# Mutating a minibinder against UPF0237 protein HMPREF1085_01304

Target sequence: MNKAIITVVGKDRVGIIAGVCTYLAENQINILDITQTIVKGFFNMMMVVDVENITKSFGEVAQELEQVGEEIGVSVKIQREEIFLKMHRI

Starting binder: SRAKLREYRRLYEENKNGDPRAVARLLQSATVSIILDADDDEESIADSEELIELYEDFIEGAESSIHRAFGENQIEFLELFISDLRQ

Folding the sequences together gives this model.
């Protein structure tokens, strides 16, 4: 499993979830968790996804997802999961 | 609205060293409450800016990129809300 985080922010409009999820399906990106809220026309979504099966580079996926967001009119970003291991906490 | 934010801040301070998932849910509830209950633009902007400070503190303590990404996502969401109120 190779986890990444997708975040979506913008004014709510038709096709946000569909556009993002269509891209994910076309690129073999499995959705593990979704948190989504619409409040007074403001759209917010966060997804944890598995990018194990992508056939192009992660950088290409990141650029293409940002372009999907641009075409819809919302901010879409993806970043790999990193665990910040702190050996000495004070 | 300011009474509610004061309570969320108090709860955050009491719990911020506990389970980060529970803290994230608390802060998300605060975000939804501020946006949903907004009626005075200046007060709503001030409350949103204060909540952004709490998210920044949460991000500083984040142990995983999931929790960091959550905080960044919520800050961007509040900034959009503030921008809309200022138009």
């Amino acid at each position: 499993m190779n986890k990444a985080i997708i975040t979506v922010v913008g004014k709510d409009r038709v096709g946000i979830i569909a556009g993002v999820c269509t891209y994910l399906a076309e690129n073999q990106i499995n959705i593990l968790d979704i948190t989504q809220t619409i409040v007074k026309g403001f759209f917010n979504m966060m997804m944890v996804v598995d990018v194990e099966n992508i056939t192009k580079s992660f950088g290409e996926v990141a650029q293409e997802l940002e372009q999907v967001g641009e075409e819809i009119g919302v901010s879409v970003k993806i970043q790999r999961e990193e665990i910040f291991l702190k050996m000495h906490r004070i | 609205s300011r009474a509610k934010l004061r309570e969320y801040r108090r709860l955050y301070e009491e719990n911020k060293n506990g389970d980060p998932r529970a803290v994230a849910r608390l802060l998300q509830s605060a975000t939804v409450s501020i946006i949903l209950d907004a009626d005075d633009d200046e007060e709503s902007i001030a409350d949103s800016e204060e909540l952004i400070e709490l998210y920044e503190d949460f991000i500083e303590g984040a142990e995983s990129s999931i929790h960091r990404a959550f905080g960044e996502n919520q800050i961007e969401f509040l900034e959009l809300f503030i921008s809309d109120l200022r138009q």

All structures and outcomes described here were computed, and none has been verified by experiment.

## Trial 1: E76R + L80Q

Both mutations lay in binder helix 4. E76 touched target V9, hydrogen-bonded to S75 and formed a salt bridge with K77, while L80 lay against target G10 and F42. Predicted binding deteriorated sharply versus the reference (the best design so far, here the starting binder). No reliable complex emerged. Charge repulsion from target K77, loss of a greasy contact, or both may have been responsible.

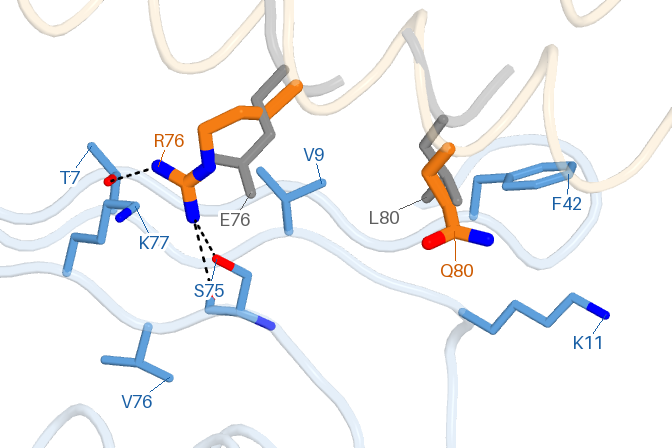
E76R + L80Q near target V9, F42 and K77, with old side chains gray, new ones orange and target residues blue. Dashes in these pictures mark polar contacts in a single prediction; the discussion ignores those that don't recur across predictions.

## Trial 2: E50L + D84E

Binder E50, in helix 3, had no lasting target contact; D84, in helix 4, touched target F42 and paired with K11. Modelled binding afterward was about the same, and the reference stayed. L50 remained uninvolved and E84 kept both contacts, suggesting that either acid could reach the lysine.

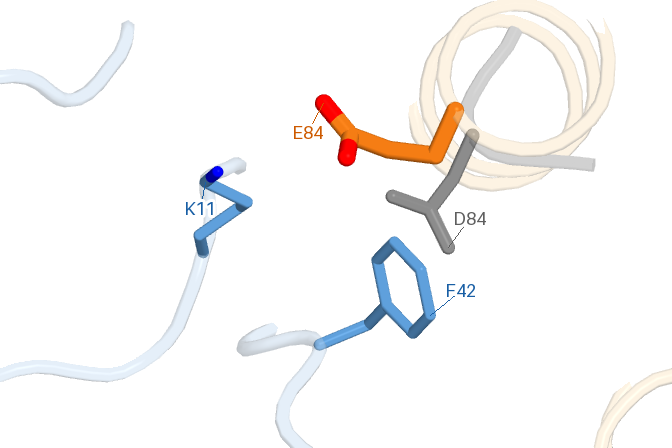
D84E beside target K11 and F42.

## Trial 3: E76V + D84L

These mutations replaced the binder acids paired with target K77 and K11. Together they appeared to disfavor predicted binding strongly and were dropped. The model found no convincing placement, perhaps because neither hydrophobic side chain could balance a lysine's charge.

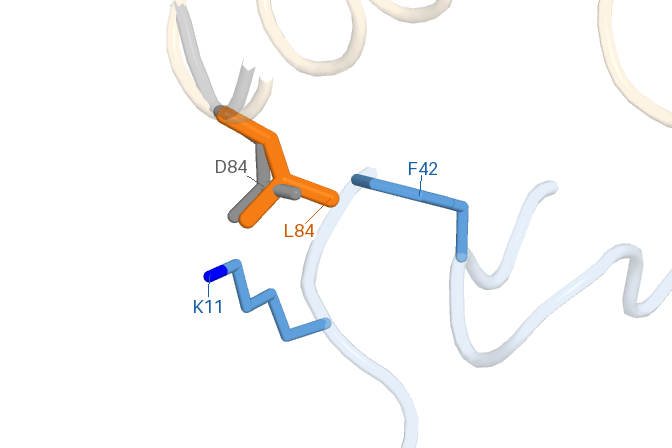
D84L, overlaid on the earlier pose, near target K11 and F42.

## Trial 4: F77M

Binder F77, in helix 4, rested on target V9, F42, F43 and N44. Computed binding improved greatly, making this the reference. M77 gave up target F43 but reached V39 and kept the rest. A flexible, unbranched hydrophobe probably fitted this strand surface better than a rigid ring.

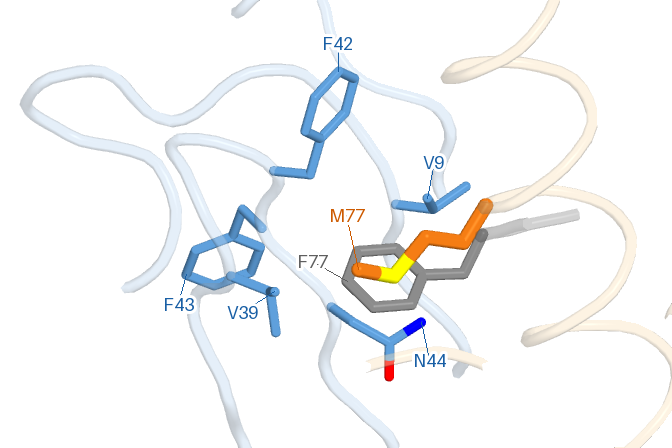
F77M among target V9, V39, F42, F43 and N44.

## Trial 5: A69L

Binder A69, in helix 4, touched target I5. Predicted binding after A69L was weaker, so alanine stayed. Leucine kept that contact and added target Q79. The contacts did not explain the decline, though the larger side chain may have crowded the helix against the target.

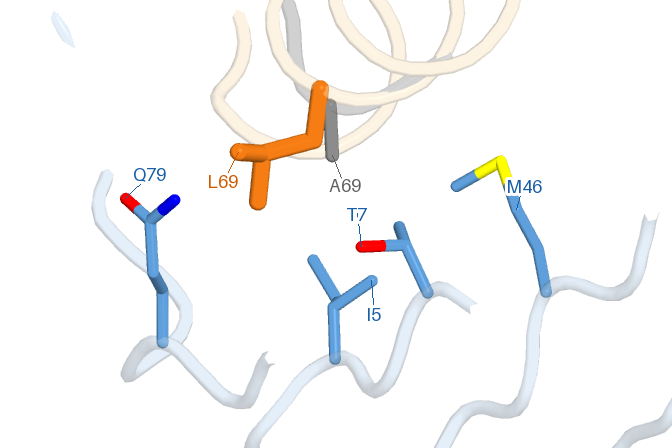
A69L near target I5, T7, M46 and Q79.

## Trial 6: F81V

Binder F81, in helix 4, lay against target F42. Taken on its own, F81V appeared to disfavor binding in the model and was discarded. Valine touched target F42 and K40, but binder V32 and L36 lost target V39. The smaller side chain may have changed how helix 2 sat.

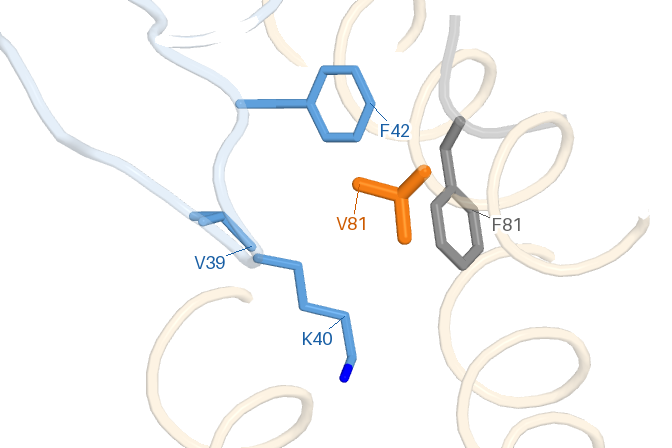
F81V beside target V39, K40 and F42.

## Trial 7: R68Y

Binder R68, in helix 4, only grazed target Q79 and E82 in the reference. Predicted binding held roughly steady, and arginine was retained. Tyrosine met target F84, and binder E63 and S65 gained backbone hydrogen bonds to the same target loop, without evident benefit.

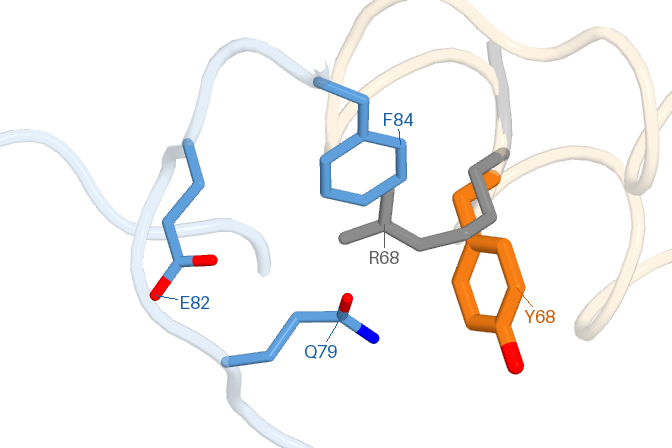
R68Y near target Q79, E82 and F84.

## Trial 8: L80Q

Binder L80, which covered target G10 and F42, was now mutated alone. Modelled binding after L80Q was much weaker, and leucine stayed. No dependable pose was found. A polar amide was probably a poor cover for glycine and an aromatic ring, and this mutation alone could have accounted for trial 1.

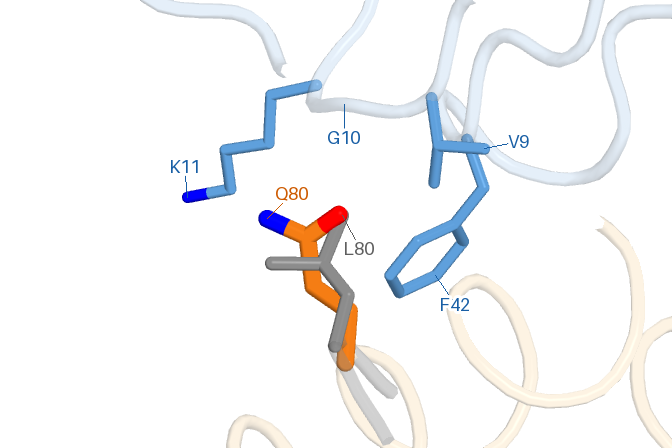
L80Q near target V9, G10, K11 and F42.

## Trial 9: E76Y

Binder E76 touched target V9 and made polar contacts with S75 and K77. By itself, E76Y appeared to disfavor predicted binding heavily and was not kept. Tyrosine retained only target V9. Losing the acid, adding a bulky ring, or both could have caused the drop.

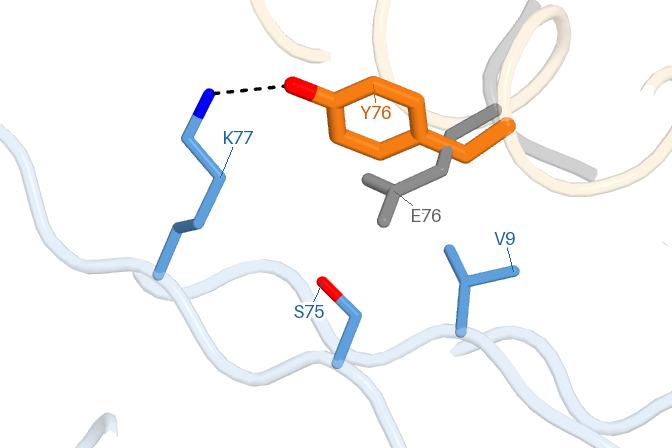
E76Y beside target V9, S75 and K77.

## Trial 10: L36E + Q74F

Binder L36, in helix 2, rested on target V39, while Q74, in helix 4, only brushed target N44. Computed binding improved, and the pair entered the reference. E36 left target V39 and made a backbone hydrogen bond to K40; F74 lay across target T37 and N44. Binder Q28 also gained a hydrogen bond to target T37. The ring plausibly filled underused surface, but this trial could not separate the mutations.

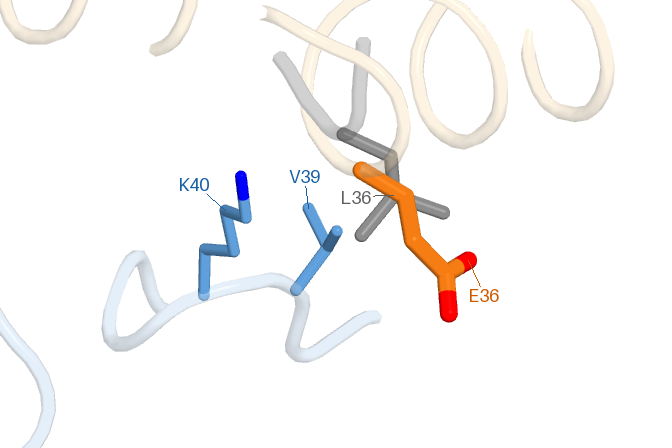
L36E beside target V39 and K40.

## Trial 11: N73L + F81I

Binder N73, in helix 4, touched target T7 and V9 and hydrogen-bonded to N44 and the backbone of V8 and M45; F81 touched target F42. Predicted binding afterward was essentially unchanged, so neither mutation was carried forward. L73 packed against target T7, V9, N44, M45 and M46, and I81 against K40 and F42. Hydrophobic contact may have compensated for the lost hydrogen bonds.

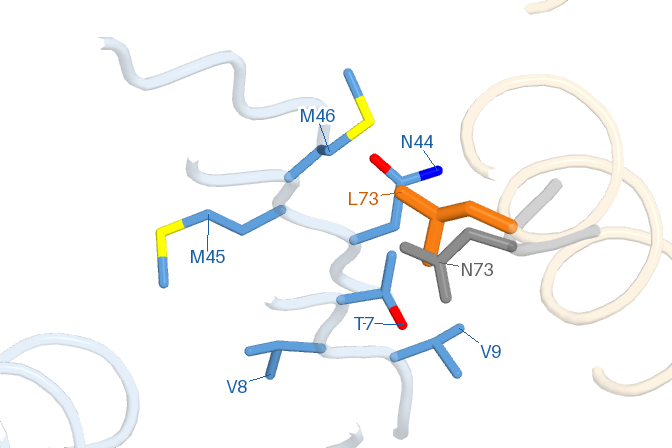
N73L among target T7, V8, V9, N44, M45 and M46.

## Trial 12: L5I + E79R

Neither binder L5, in helix 1, nor E79, in helix 4, had a persistent target contact. Together the mutations appeared to favor predicted binding, and both joined the reference. The new residues also stayed clear of the target, leaving the gain unexplained. Binder E76 even lost its bonds to target S75 and K77, so their loss alone may not explain trial 9.

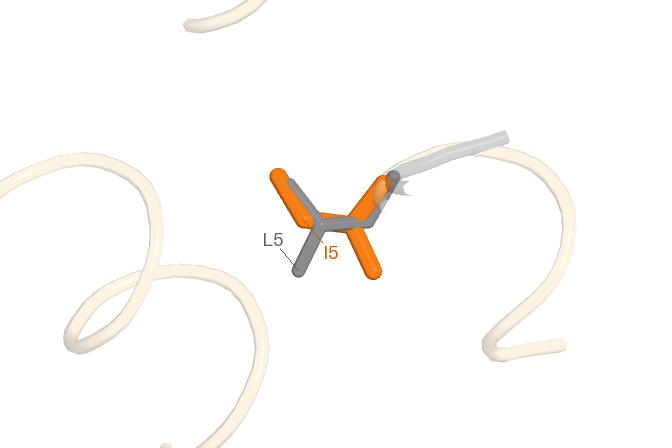
L5I, with no target residue close enough to be drawn.

## Trial 13: F74Y + M77K

Binder F74 covered target T37 and N44, and M77 sat on target V9, F42 and N44. Modelled binding deteriorated severely, and the reference stood. The complex could not be placed with confidence. Burying a charged lysine seemed the likelier problem, although the tyrosine hydroxyl was never tested separately.

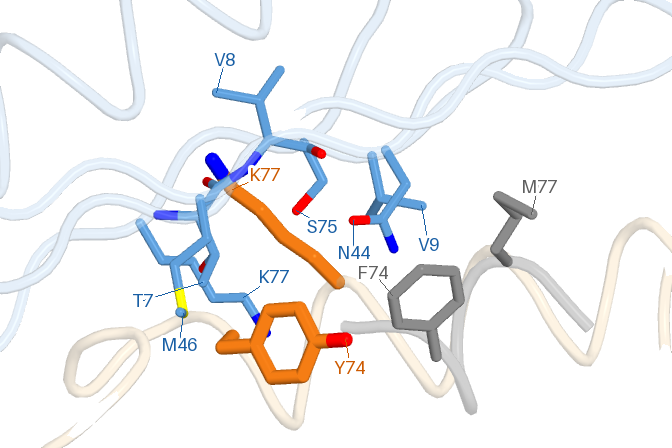
F74Y + M77K, overlaid on the earlier pose, near target T7, V9, N44 and M46.

## Trial 14: F74Q

This mutation restored the original glutamine where binder F74 lay on target T37 and N44. Predicted binding after F74Q was weaker, so phenylalanine stayed. Q74 merely skimmed target N44, and binder Q28 lost its hydrogen bond to target T37. The reversal suggested that the ring had contributed to the gain in trial 10.

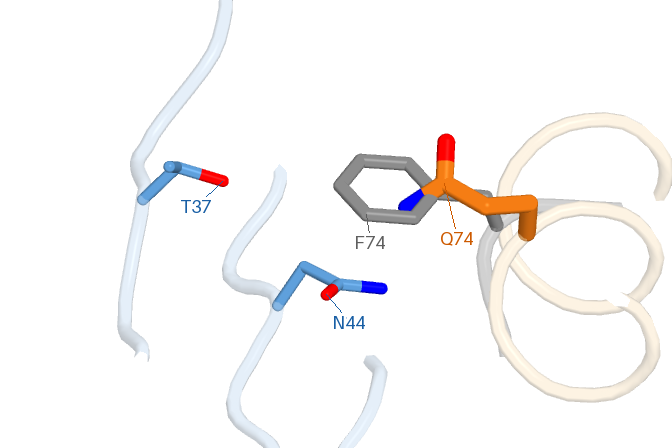
F74Q beside target T37 and N44.

## Trial 15: R68H + M77I

In this reference, binder R68 hydrogen-bonded to target Q79 and touched F84, while M77 contacted target V9, F42 and N44. The pair appeared to disfavor computed binding strongly and was set aside. H68 kept only target F84. I77 kept methionine's partners, but binder N73 lost its backbone-mediated hydrogen bonds to target V8, N44 and M45. Branching at position 77 may have shifted the helix, though histidine could have shared responsibility.

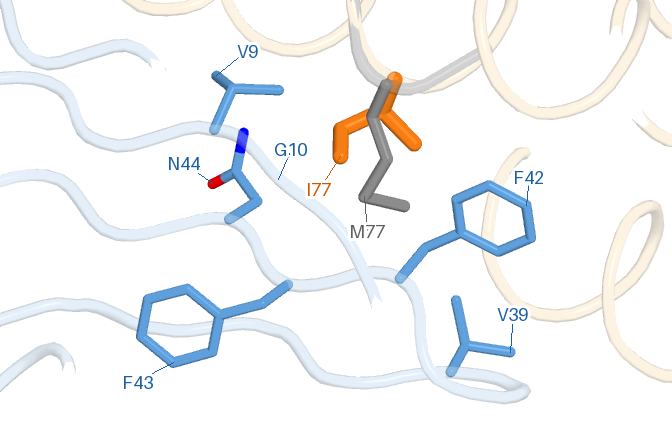
M77I among target V9, V39, F42 and N44.

## Trial 16: V32I

Binder V32, in helix 2, made only glancing contact with target T37 and V39. Predicted binding stayed about level, and valine remained. Isoleucine packed against target T37, but the extra methyl group apparently added little.

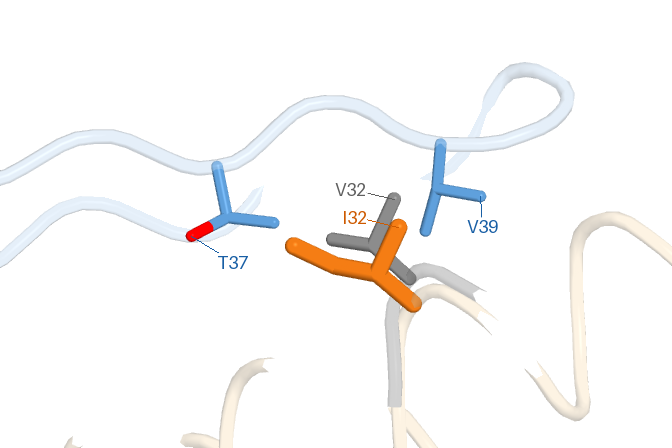
V32I near target T37 and V39.

## Trial 17: E36D + F74Q

Binder E36 now scarcely reached target V39 and K40, whereas F74 covered target T37 and N44. Modelled binding afterward was weaker, and the reference was kept. D36 remained marginal, and Q74 again lost target T37 and only grazed N44. The resemblance to trial 14 pointed to removal of the ring as the likely cause.

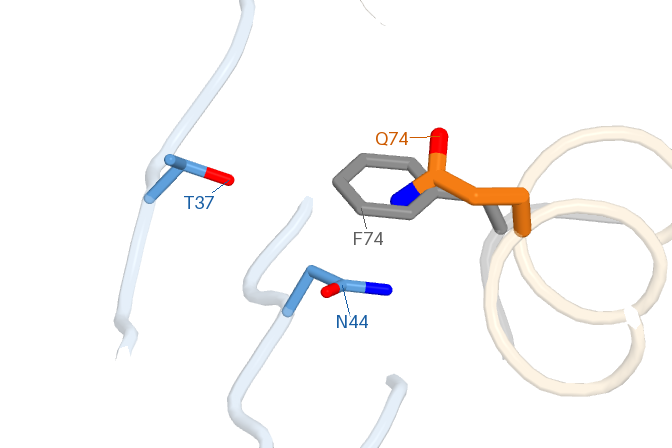
F74Q near target T37 and N44.

## Trial 18: L80N + F81S

Binder L80 and F81 both contacted target F42, with L80 also covering G10. Taken together, the mutations appeared to disfavor predicted binding strongly and were not adopted. Both new residues still reached target F42, but G10 was lost. Small polar side chains probably shielded this hydrophobic patch poorly, consistent with trial 8.

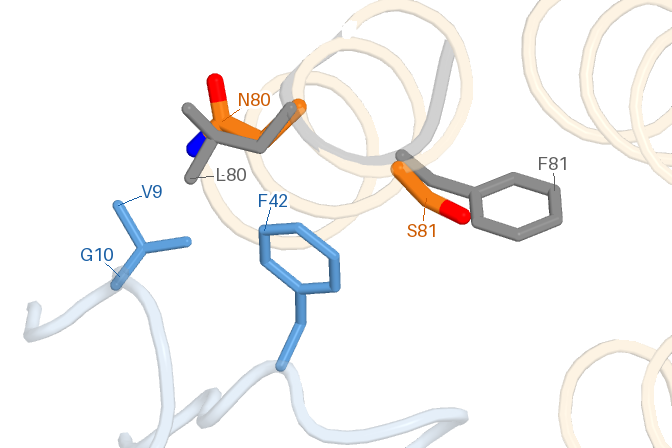
L80N + F81S near target V9, G10 and F42.

## The final design

The best design came from trial 12 and carried L5I + L36E + Q74F + M77 from F77M + E79R. Its predicted binding was far stronger than the starting binder's, and its interface was modelled with confidence.

Final binder: SRAKIREYRRLYEENKNGDPRAVARLLQSATVSIIEDADDDEESIADSEELIELYEDFIEGAESSIHRAFGENFIEMLRLFISDLRQ

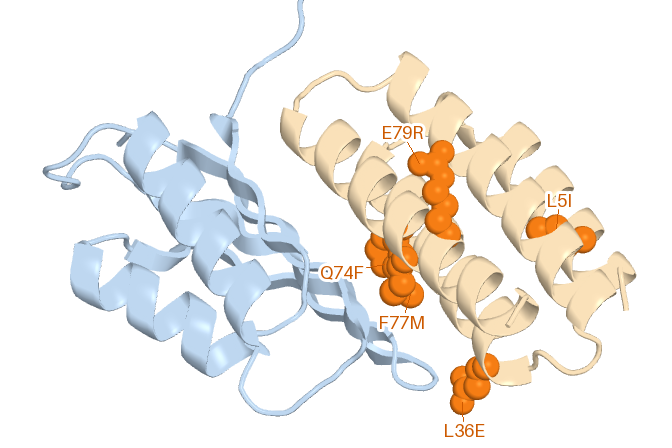
The final complex, with the target pale blue, the binder pale orange and side chains that differ from the start as orange spheres.

## What this target wants from a binder

The predictions favored a hydrophobic face on binder helix 4 laid across the target's strands. Flexible methionine at 77 suited target V9, F42 and N44. Leucine at 80 covered target G10 and F42, phenylalanine at 81 also met F42, and phenylalanine at 74 extended the contact to target T37. Isoleucine at 81 was tolerated alongside N73L, which exchanged hydrogen bonds for packing.

Around this face, the models favored small alanine at binder position 69, glutamate at 76 and an acid at 84 facing target K11. Binder E63 and S65 held the target loop at E82 and F84 through backbone hydrogen bonds, but were never mutated.

The clearest changes to avoid, by prediction, were glutamine at binder position 80, tyrosine at 76, leucine at 69, valine at 81 and glutamine at 74. Lysine or isoleucine at 77, small polar residues at 80 and 81, and leucine at 84 also looked unfavorable, though each was tested only alongside another mutation.